How does a small protein grip a surface made mostly of loops, where greasy side chains lie among charged groups and exposed backbone? Covering the greasy parts is rewarding, but any polar group that loses its water needs a new partner. This is the problem posed by a site on PhnL, a subunit of alpha-D-ribose 1-methylphosphonate 5-triphosphate synthase. Every structure and binding outcome here comes from computation, and none has been measured.

The target: MKHILEVNNLVKNFELKLLNNKIIRGCENVNFRLEKGDFLGIYGPSGTGKSTVMKCIYRTYLPTSGQIIYNSDALGAVDLAEADEQDIIKLRDNEIKYLTQFLQIIPRVSAQDIVAEELIKKGFNYDTSVKRAHDLFRRLDIPEELWDAYPATFSGGEKQRINIAKSVISKPKLLLLDEPTASLNKQLKKKVLGLLKELKQEGTTMIGIFHNLEFMRNIAEHELMMPDSIVKAVS

The starting binder, a 74-residue minibinder: MMEEMLAAPKLSDKEVEELAKQLGGDAREALLSYYKMVKEGASAEEAYQYINNNYPHLVDMSEEEFVAKFKKNQ

Modelled complex:
Amino acid sequence: MKHILEVNNLVKNFELKLLNNKIIRGCENVNFRLEKGDFLGIYGPSGTGKSTVMKCIYRTYLPTSGQIIYNSDALGAVDLAEADEQDIIKLRDNEIKYLTQFLQIIPRVSAQDIVAEELIKKGFNYDTSVKRAHDLFRRLDIPEELWDAYPATFSGGEKQRINIAKSVISKPKLLLLDEPTASLNKQLKKKVLGLLKELKQEGTTMIGIFHNLEFMRNIAEHELMMPDSIVKAVS
Amino acid sequence: MMEEMLAAPKLSDKEVEELAKQLGGDAREALLSYYKMVKEGASAEEAYQYINNNYPHLVDMSEEEFVAKFKKNQ
Repeated sequence: MKHILEVNNLVKNFELKLLNNKIIRGCENVNFRLEKGDFLGIYGPSGTGKSTVMKCIYRTYLPTSGQIIYNSDALGAVDLAEADEQDIIKLRDNEIKYLTQFLQIIPRVSAQDIVAEELIKKGFNYDTSVKRAHDLFRRLDIPEELWDAYPATFSGGEKQRINIAKSVISKPKLLLLDEPTASLNKQLKKKVLGLLKELKQEGTTMIGIFHNLEFMRNIAEHELMMPDSIVKAVS
Repeated sequence: MMEEMLAAPKLSDKEVEELAKQLGGDAREALLSYYKMVKEGASAEEAYQYINNNYPHLVDMSEEEFVAKFKKNQ
């Protein structure tokens, strides 16, 4: 048996001297392992290090200590904590995606083109990429009149559904989710849950930050409770 | 990251460099570019849109909240 991701004794002490005071943003004693298709849910109060764990895995932050061993298709076993920037860029382009809370708005780029670009940059042609984007838009109840429209004028929920489509269209090996359904109604949350379950069954490994524990427990095999860094199996 | 960016203009060049050393390469680049453009007089909206366009994975705050905090910090 081979882990896709193995986090060992992860510590981040993020020291910032602001107006003569140190600010520590961090996590400590973080340990977990994920197999292909596993889902880890992270929860806890705001400001307790949930995003810090995610940012260390995505390498926005450099970990202070510990290991983040990722089993890459392209690179083999890689410690993300020690990986050079070229390898991080390659992984983000091809294997690891991060769904942020906010959709990137590109002036004069339509919703379908924003999403299709994730496949085009992997070498798919335009027609195939747009067709796959449209399939996701149907699954997410995005009205057809929005597909070729510019997202700057969309509602928060419409932007979030485009954001979800963008993060999942390439079927990444590892998908990092930061409150992916926060702006969605209950019906749309269920549709997103179904989409994520499909990706999971196809082998996408996921880590998600949640405030809605019912949603999280419907899909996660493991929970990480912050700030104490307690890992449990979901039963 | 947007909180770090909001704090950066109040820091010395040395303190910004120390913060940047704790970041991965693109986050470091984003912070230093942001710091430079704000020191050169960029508006809150210009600074936010630069990060949103070039480093969207770093955006963890709405434009409304960022602009409000940016102007309060001036």

Does phenylalanine in place of the binder's Leu11 leave its affinity intact? Yes, predicted affinity is about the same. Leucine in this loop only grazes the target's Leu18, whereas the ring lies against target Leu16, Leu18 and Leu19. The wider nonpolar contact brings no clear advantage, so the starting design remains the running best.

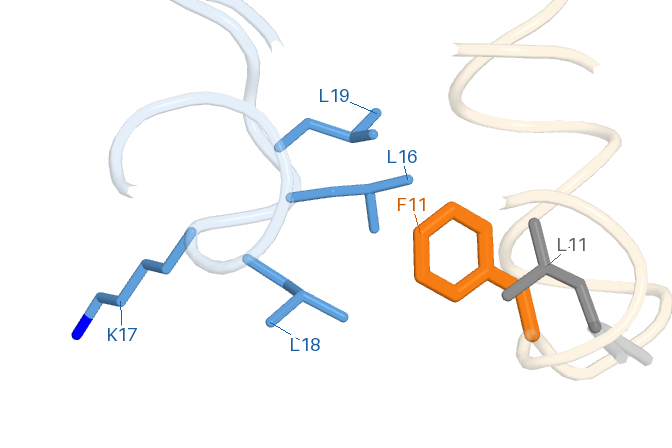
Phenylalanine (orange, new) in place of Leu11 (gray, old), with target Leu16, Lys17, Leu18 and Leu19 in blue. Here and below, any dashes link polar atoms that lie close in one sampled model; the text follows the consensus of the predictions, so the two can differ.

May I ask whether leucine in place of the binder's Val59 is bad news for binding? No, it is predicted to be good news. Valine in this loop hardly reaches target Thr100 and Phe102, while the longer leucine settles against Phe102, plausibly burying more nonpolar surface. Elsewhere, binder Leu23 and Asp26 gain backbone hydrogen bonds as Glu4 and Gln22 lose bonds, so the benefit may not be purely local. This candidate becomes the running best.

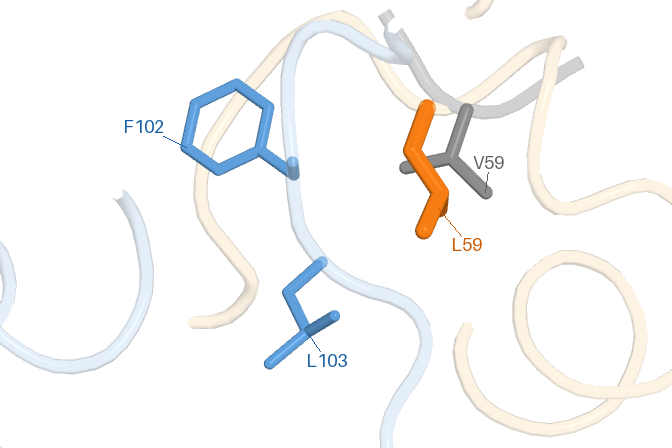
Leucine in place of Val59, beside target Phe102 and Leu103.

Can you tell me whether aspartate in place of the binder's Glu15 damages the interface? No, binding likely holds. Both acids rest against target Leu18 from the binder's second helix, so the shorter side chain preserves both charge and contact. With no clear gain, Glu15 stays.

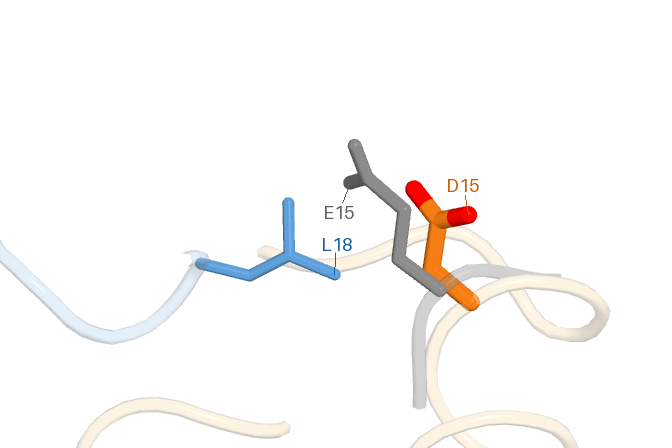
Aspartate in place of Glu15, beside target Leu18.

Suppose tyrosine were introduced in place of the binder's Gly24. What would happen to binding? It would probably weaken greatly. Glycine sits in a loop that skims target Thr60, Tyr61 and Leu62, and with tyrosine no reliable bound arrangement emerges. The ring may not fit, or the loop may need a backbone shape that glycine adopts most easily.

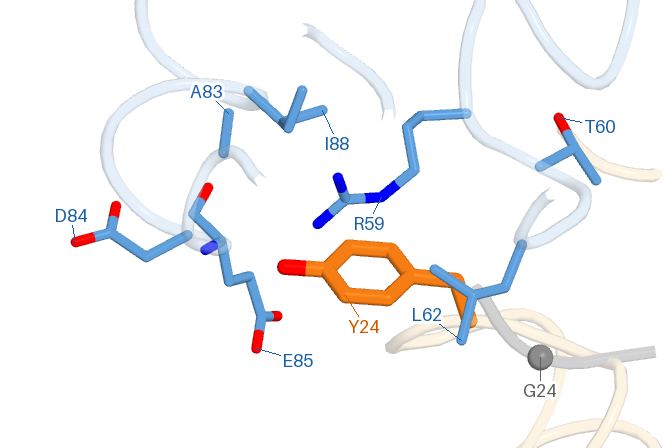
Tyrosine in place of Gly24, with target Arg59, Thr60, Leu62 and Glu85 among the residues drawn.

Does asparagine in place of the binder's Glu15 weaken binding? Yes, it is predicted to. The contact with target Leu18 lapses, the binder shifts, and its Leu23 loses a hydrogen bond to target Lys12. Since the similarly sized aspartate is tolerated, the missing charge may be responsible, although Glu15 shows no salt bridge to the target.

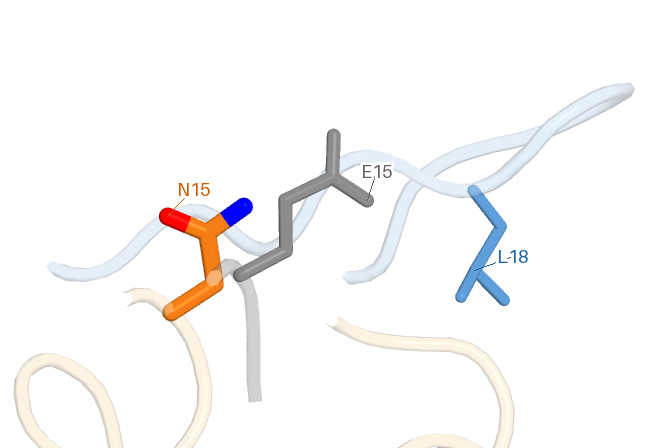
Asparagine in place of Glu15, near target Leu18.

Is valine in place of the binder's Leu11 a gain-of-affinity substitution? No, it sharply reduces predicted affinity. In the running best, Leu11 lies against target Leu18. Valine finds no lasting contact, and the binder moves, giving up its hydrogen bonds from Gln22 and Leu23 to target Lys12. Valine is probably too short to reach a patch that leucine and phenylalanine both meet.

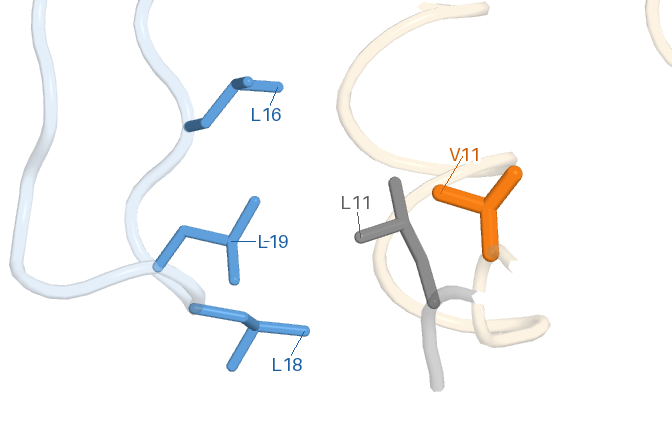
Valine in place of Leu11, near target Leu16, Leu18 and Leu19.

Does glutamate in place of the binder's Leu11 leave affinity intact? No, computed affinity drops. Packing against target Leu18 gives way to a faint touch on target Lys17. Glutamate has length, but its charge likely suits this cluster of leucines poorly. Leu11 is kept.

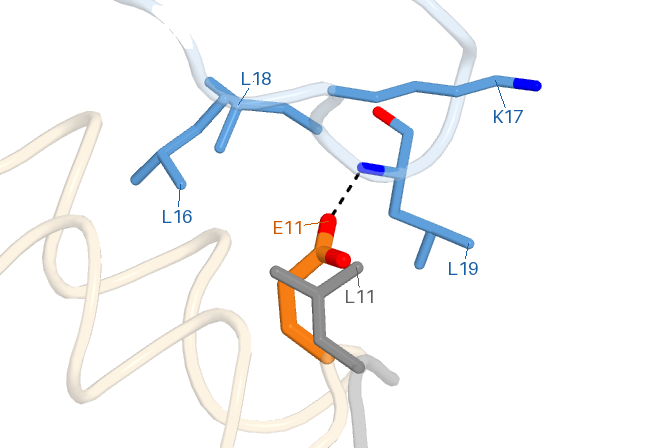
Glutamate in place of Leu11, near target Leu16, Lys17, Leu18 and Leu19.

Might I ask whether serine in place of the binder's Gly24 is bad news for binding? Yes, it is predicted to be very bad news. Where glycine only skims the target, serine hydrogen-bonds to its Arg59 and Thr60, but the binder shifts and its Gln22 loses bonds to target Lys12 and Glu15. New local bonds need not improve the whole interface. That both a small and a large side chain fare badly suggests a need for glycine itself.

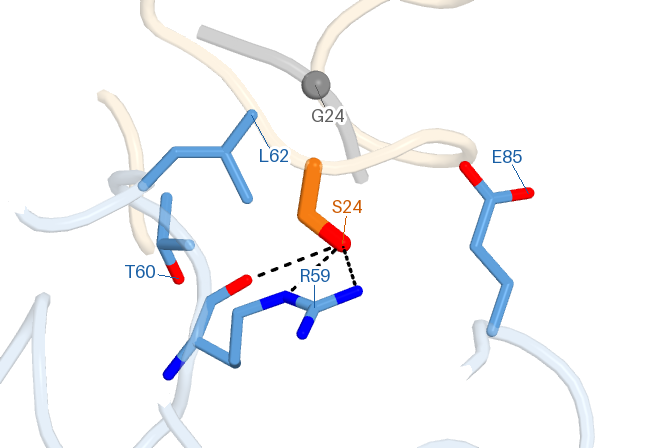
Serine in place of Gly24, with the old binder laid onto the new pose, near target Arg59, Thr60, Leu62 and Glu85.

Could you tell me whether isoleucine in place of the binder's Ser62 damages the interface? Yes, binding likely suffers badly. This loop serine brushes target Phe102, yet the greasier isoleucine makes no stable contact. The binder moves, and its Leu23 loses hydrogen bonds to target Lys12 and Leu62. A bulky, branched side chain may disturb the loop's shape.

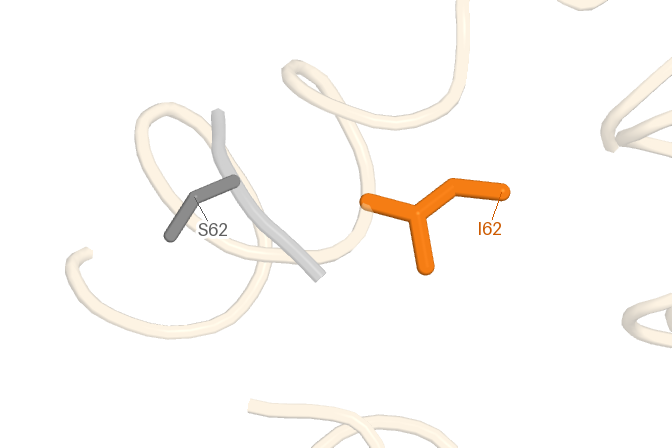
Isoleucine in place of Ser62, with the old binder laid onto the new pose and no target residue close enough to draw.

Suppose proline stood in place of the binder's Leu59. What would happen to binding? It would probably weaken. Proline still meets target Phe102, but the binder shifts and its Leu23 parts from target Lys12 and Phe14. Proline's ring restricts the backbone, which may reshape the loop, so touching Phe102 seems not to be enough. Leu59 is retained.

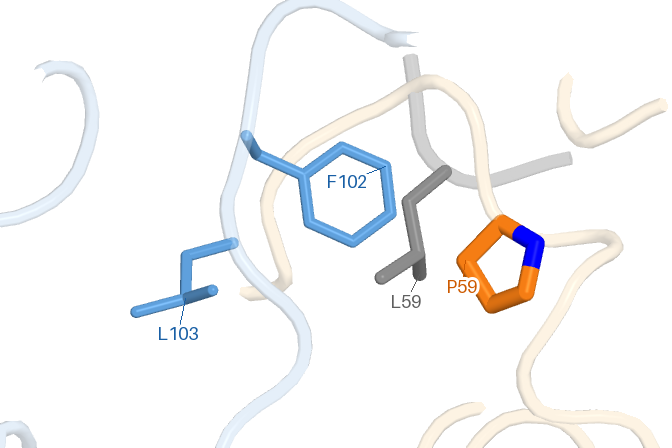
Proline in place of Leu59, beside target Phe102 and Leu103.

Does isoleucine in place of the binder's Met61 weaken binding? Yes, the prediction is that it does. Both side chains in this loop just graze target Phe102, so the local contact explains little. The losses lie elsewhere: binder Asn52 gives up hydrogen bonds to target Gln104 and Ile105, and binder Ala27 leaves target Thr60.

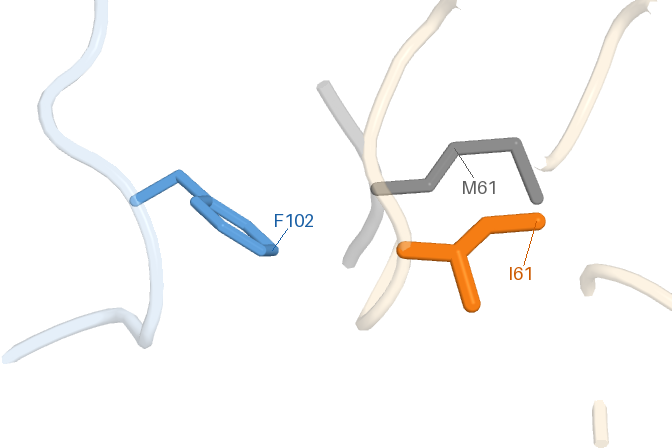
Isoleucine in place of Met61, near target Phe102.

Is serine in place of the binder's Asn52 a gain-of-affinity substitution? No, it lowers predicted affinity. From the fourth helix, asparagine hydrogen-bonds to target Gln104 through its backbone and also bonds to the backbone of target Ile105. Serine merely brushes Ile105, and the binder shifts. It probably lacks the reach of asparagine's amide.

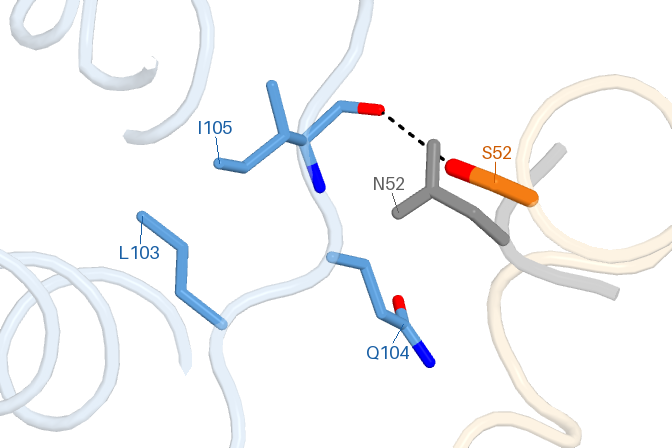
Serine in place of Asn52, near target Leu103, Gln104 and Ile105.

Does tryptophan in place of the binder's Asp60 leave affinity intact? No, modelled affinity drops steeply. The loop aspartate lightly touches target Gln101 and Phe102. Tryptophan lies more fully against Gln101, but binder Leu23 loses its hold on target Lys12 and Phe14. Bulk may be to blame, or the loss of a charge that pairs with target Lys55 in the starting design.

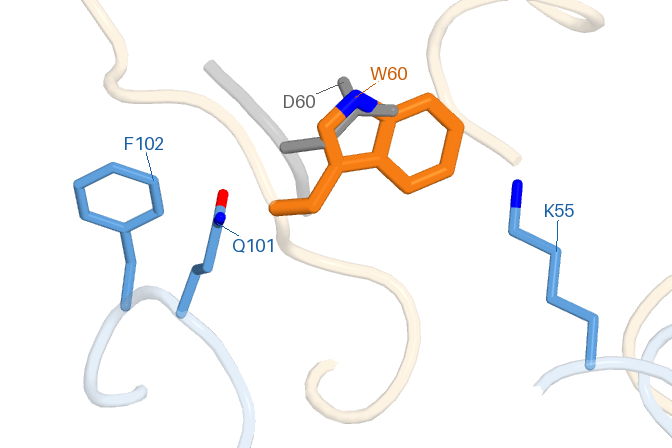
Tryptophan in place of Asp60, near target Lys55, Gln101 and Phe102.

May I ask whether methionine in place of the binder's His57 is bad news for binding? No, the prediction is good news. Both loop residues lie against target Tyr58, Thr60 and Tyr98, and binder Asp26 now also packs against Thr60. With the partners at position 57 unchanged, a plausible reason is that flexible, nonpolar methionine fits between the tyrosines without burying histidine's polar nitrogens. This candidate, which also carries Leu59, becomes the running best.

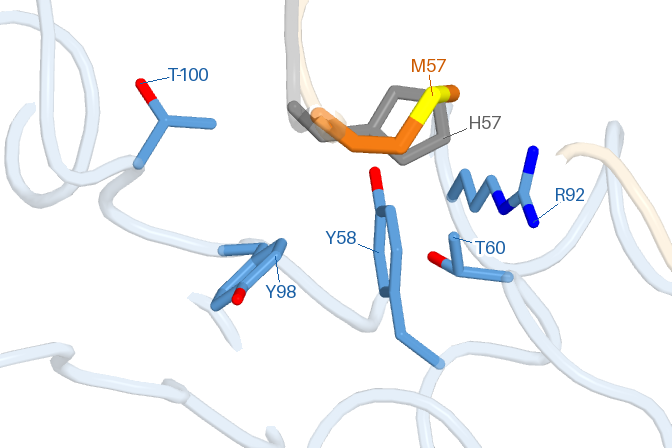
Methionine in place of His57, among target Tyr58, Thr60, Arg92, Tyr98 and Thr100.

With Met57 present, would you be able to tell me whether asparagine in place of the binder's Glu15 damages the interface? Yes, binding likely suffers greatly. Glutamate here only grazes target Leu16, and asparagine packs against target Leu18, but the binder shifts and its Leu23 loses bonds to target Lys12 and Leu62. Asparagine thus fares poorly with or without the Leu18 contact, which again suggests that the charge matters.

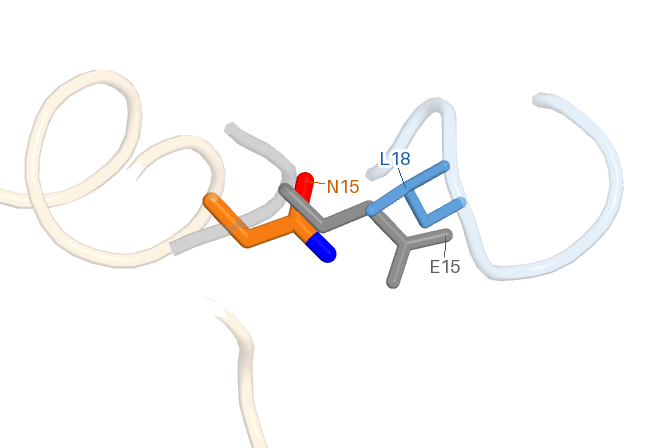
Asparagine in place of Glu15, beside target Leu18.

Suppose aspartate were put in place of the binder's Leu23. What would happen to binding? It would probably become far weaker. From the second helix, leucine nestles against target Phe14 and Tyr61 while its backbone bonds to target Lys12 and Leu62. With aspartate, no dependable complex is predicted. A charge among those rings likely costs both the packing and the backbone alignment, so Leu23 stays.

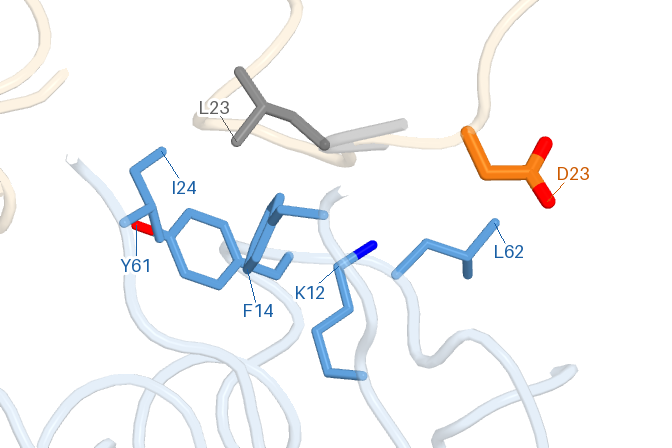
Aspartate in place of Leu23, with the variant laid onto the earlier design's pose, near target Lys12, Phe14, Ile24, Tyr61 and Leu62.

The best design overall carries leucine in place of Val59 and methionine in place of His57. It is predicted to bind far better than the start, with a confidently modelled interface.

Its sequence: MMEEMLAAPKLSDKEVEELAKQLGGDAREALLSYYKMVKEGASAEEAYQYINNNYPMLLDMSEEEFVAKFKKNQ

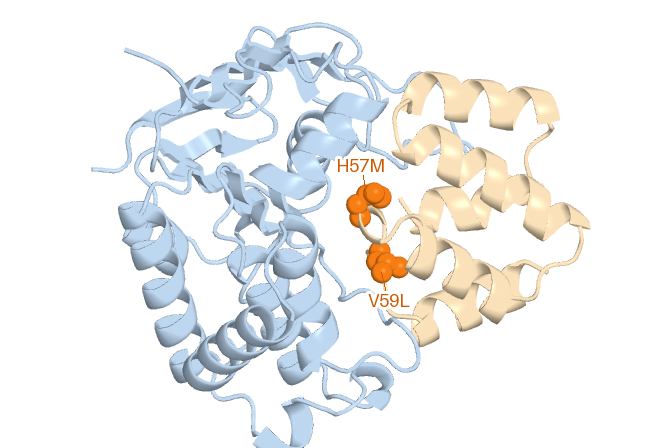
The final complex, with the target pale blue, the binder pale orange and the side chains that differ from the start as orange spheres.

What, then, does this target want from a binder? The predictions favor nonpolar side chains against its aromatic residues: binder Leu23 on target Phe14 and Tyr61, and binder Met57 on target Tyr58 and Tyr98. They also favor leucine at binder position 59, though its contact with target Phe102 is not prominent in the final model, and leucine or phenylalanine at 11.

Hydrogen bonds appear to set the alignment. Binder Gln22 and Leu23 engage target Lys12, binder Asp26 and Ala27 bond to the backbone of target Thr60, and binder Asn52 holds target Gln104 and Ile105. Asp26 also forms a salt bridge with target Arg92.

On the binder, the predictions favor keeping Gly24, Asn52 and an acid at 15. They weigh against negative charge at 11 or 23, valine at 11, proline at 59, tryptophan at 60 and isoleucine at 61 or 62. An added contact offers little predicted benefit when the rest of the binder slips out of place.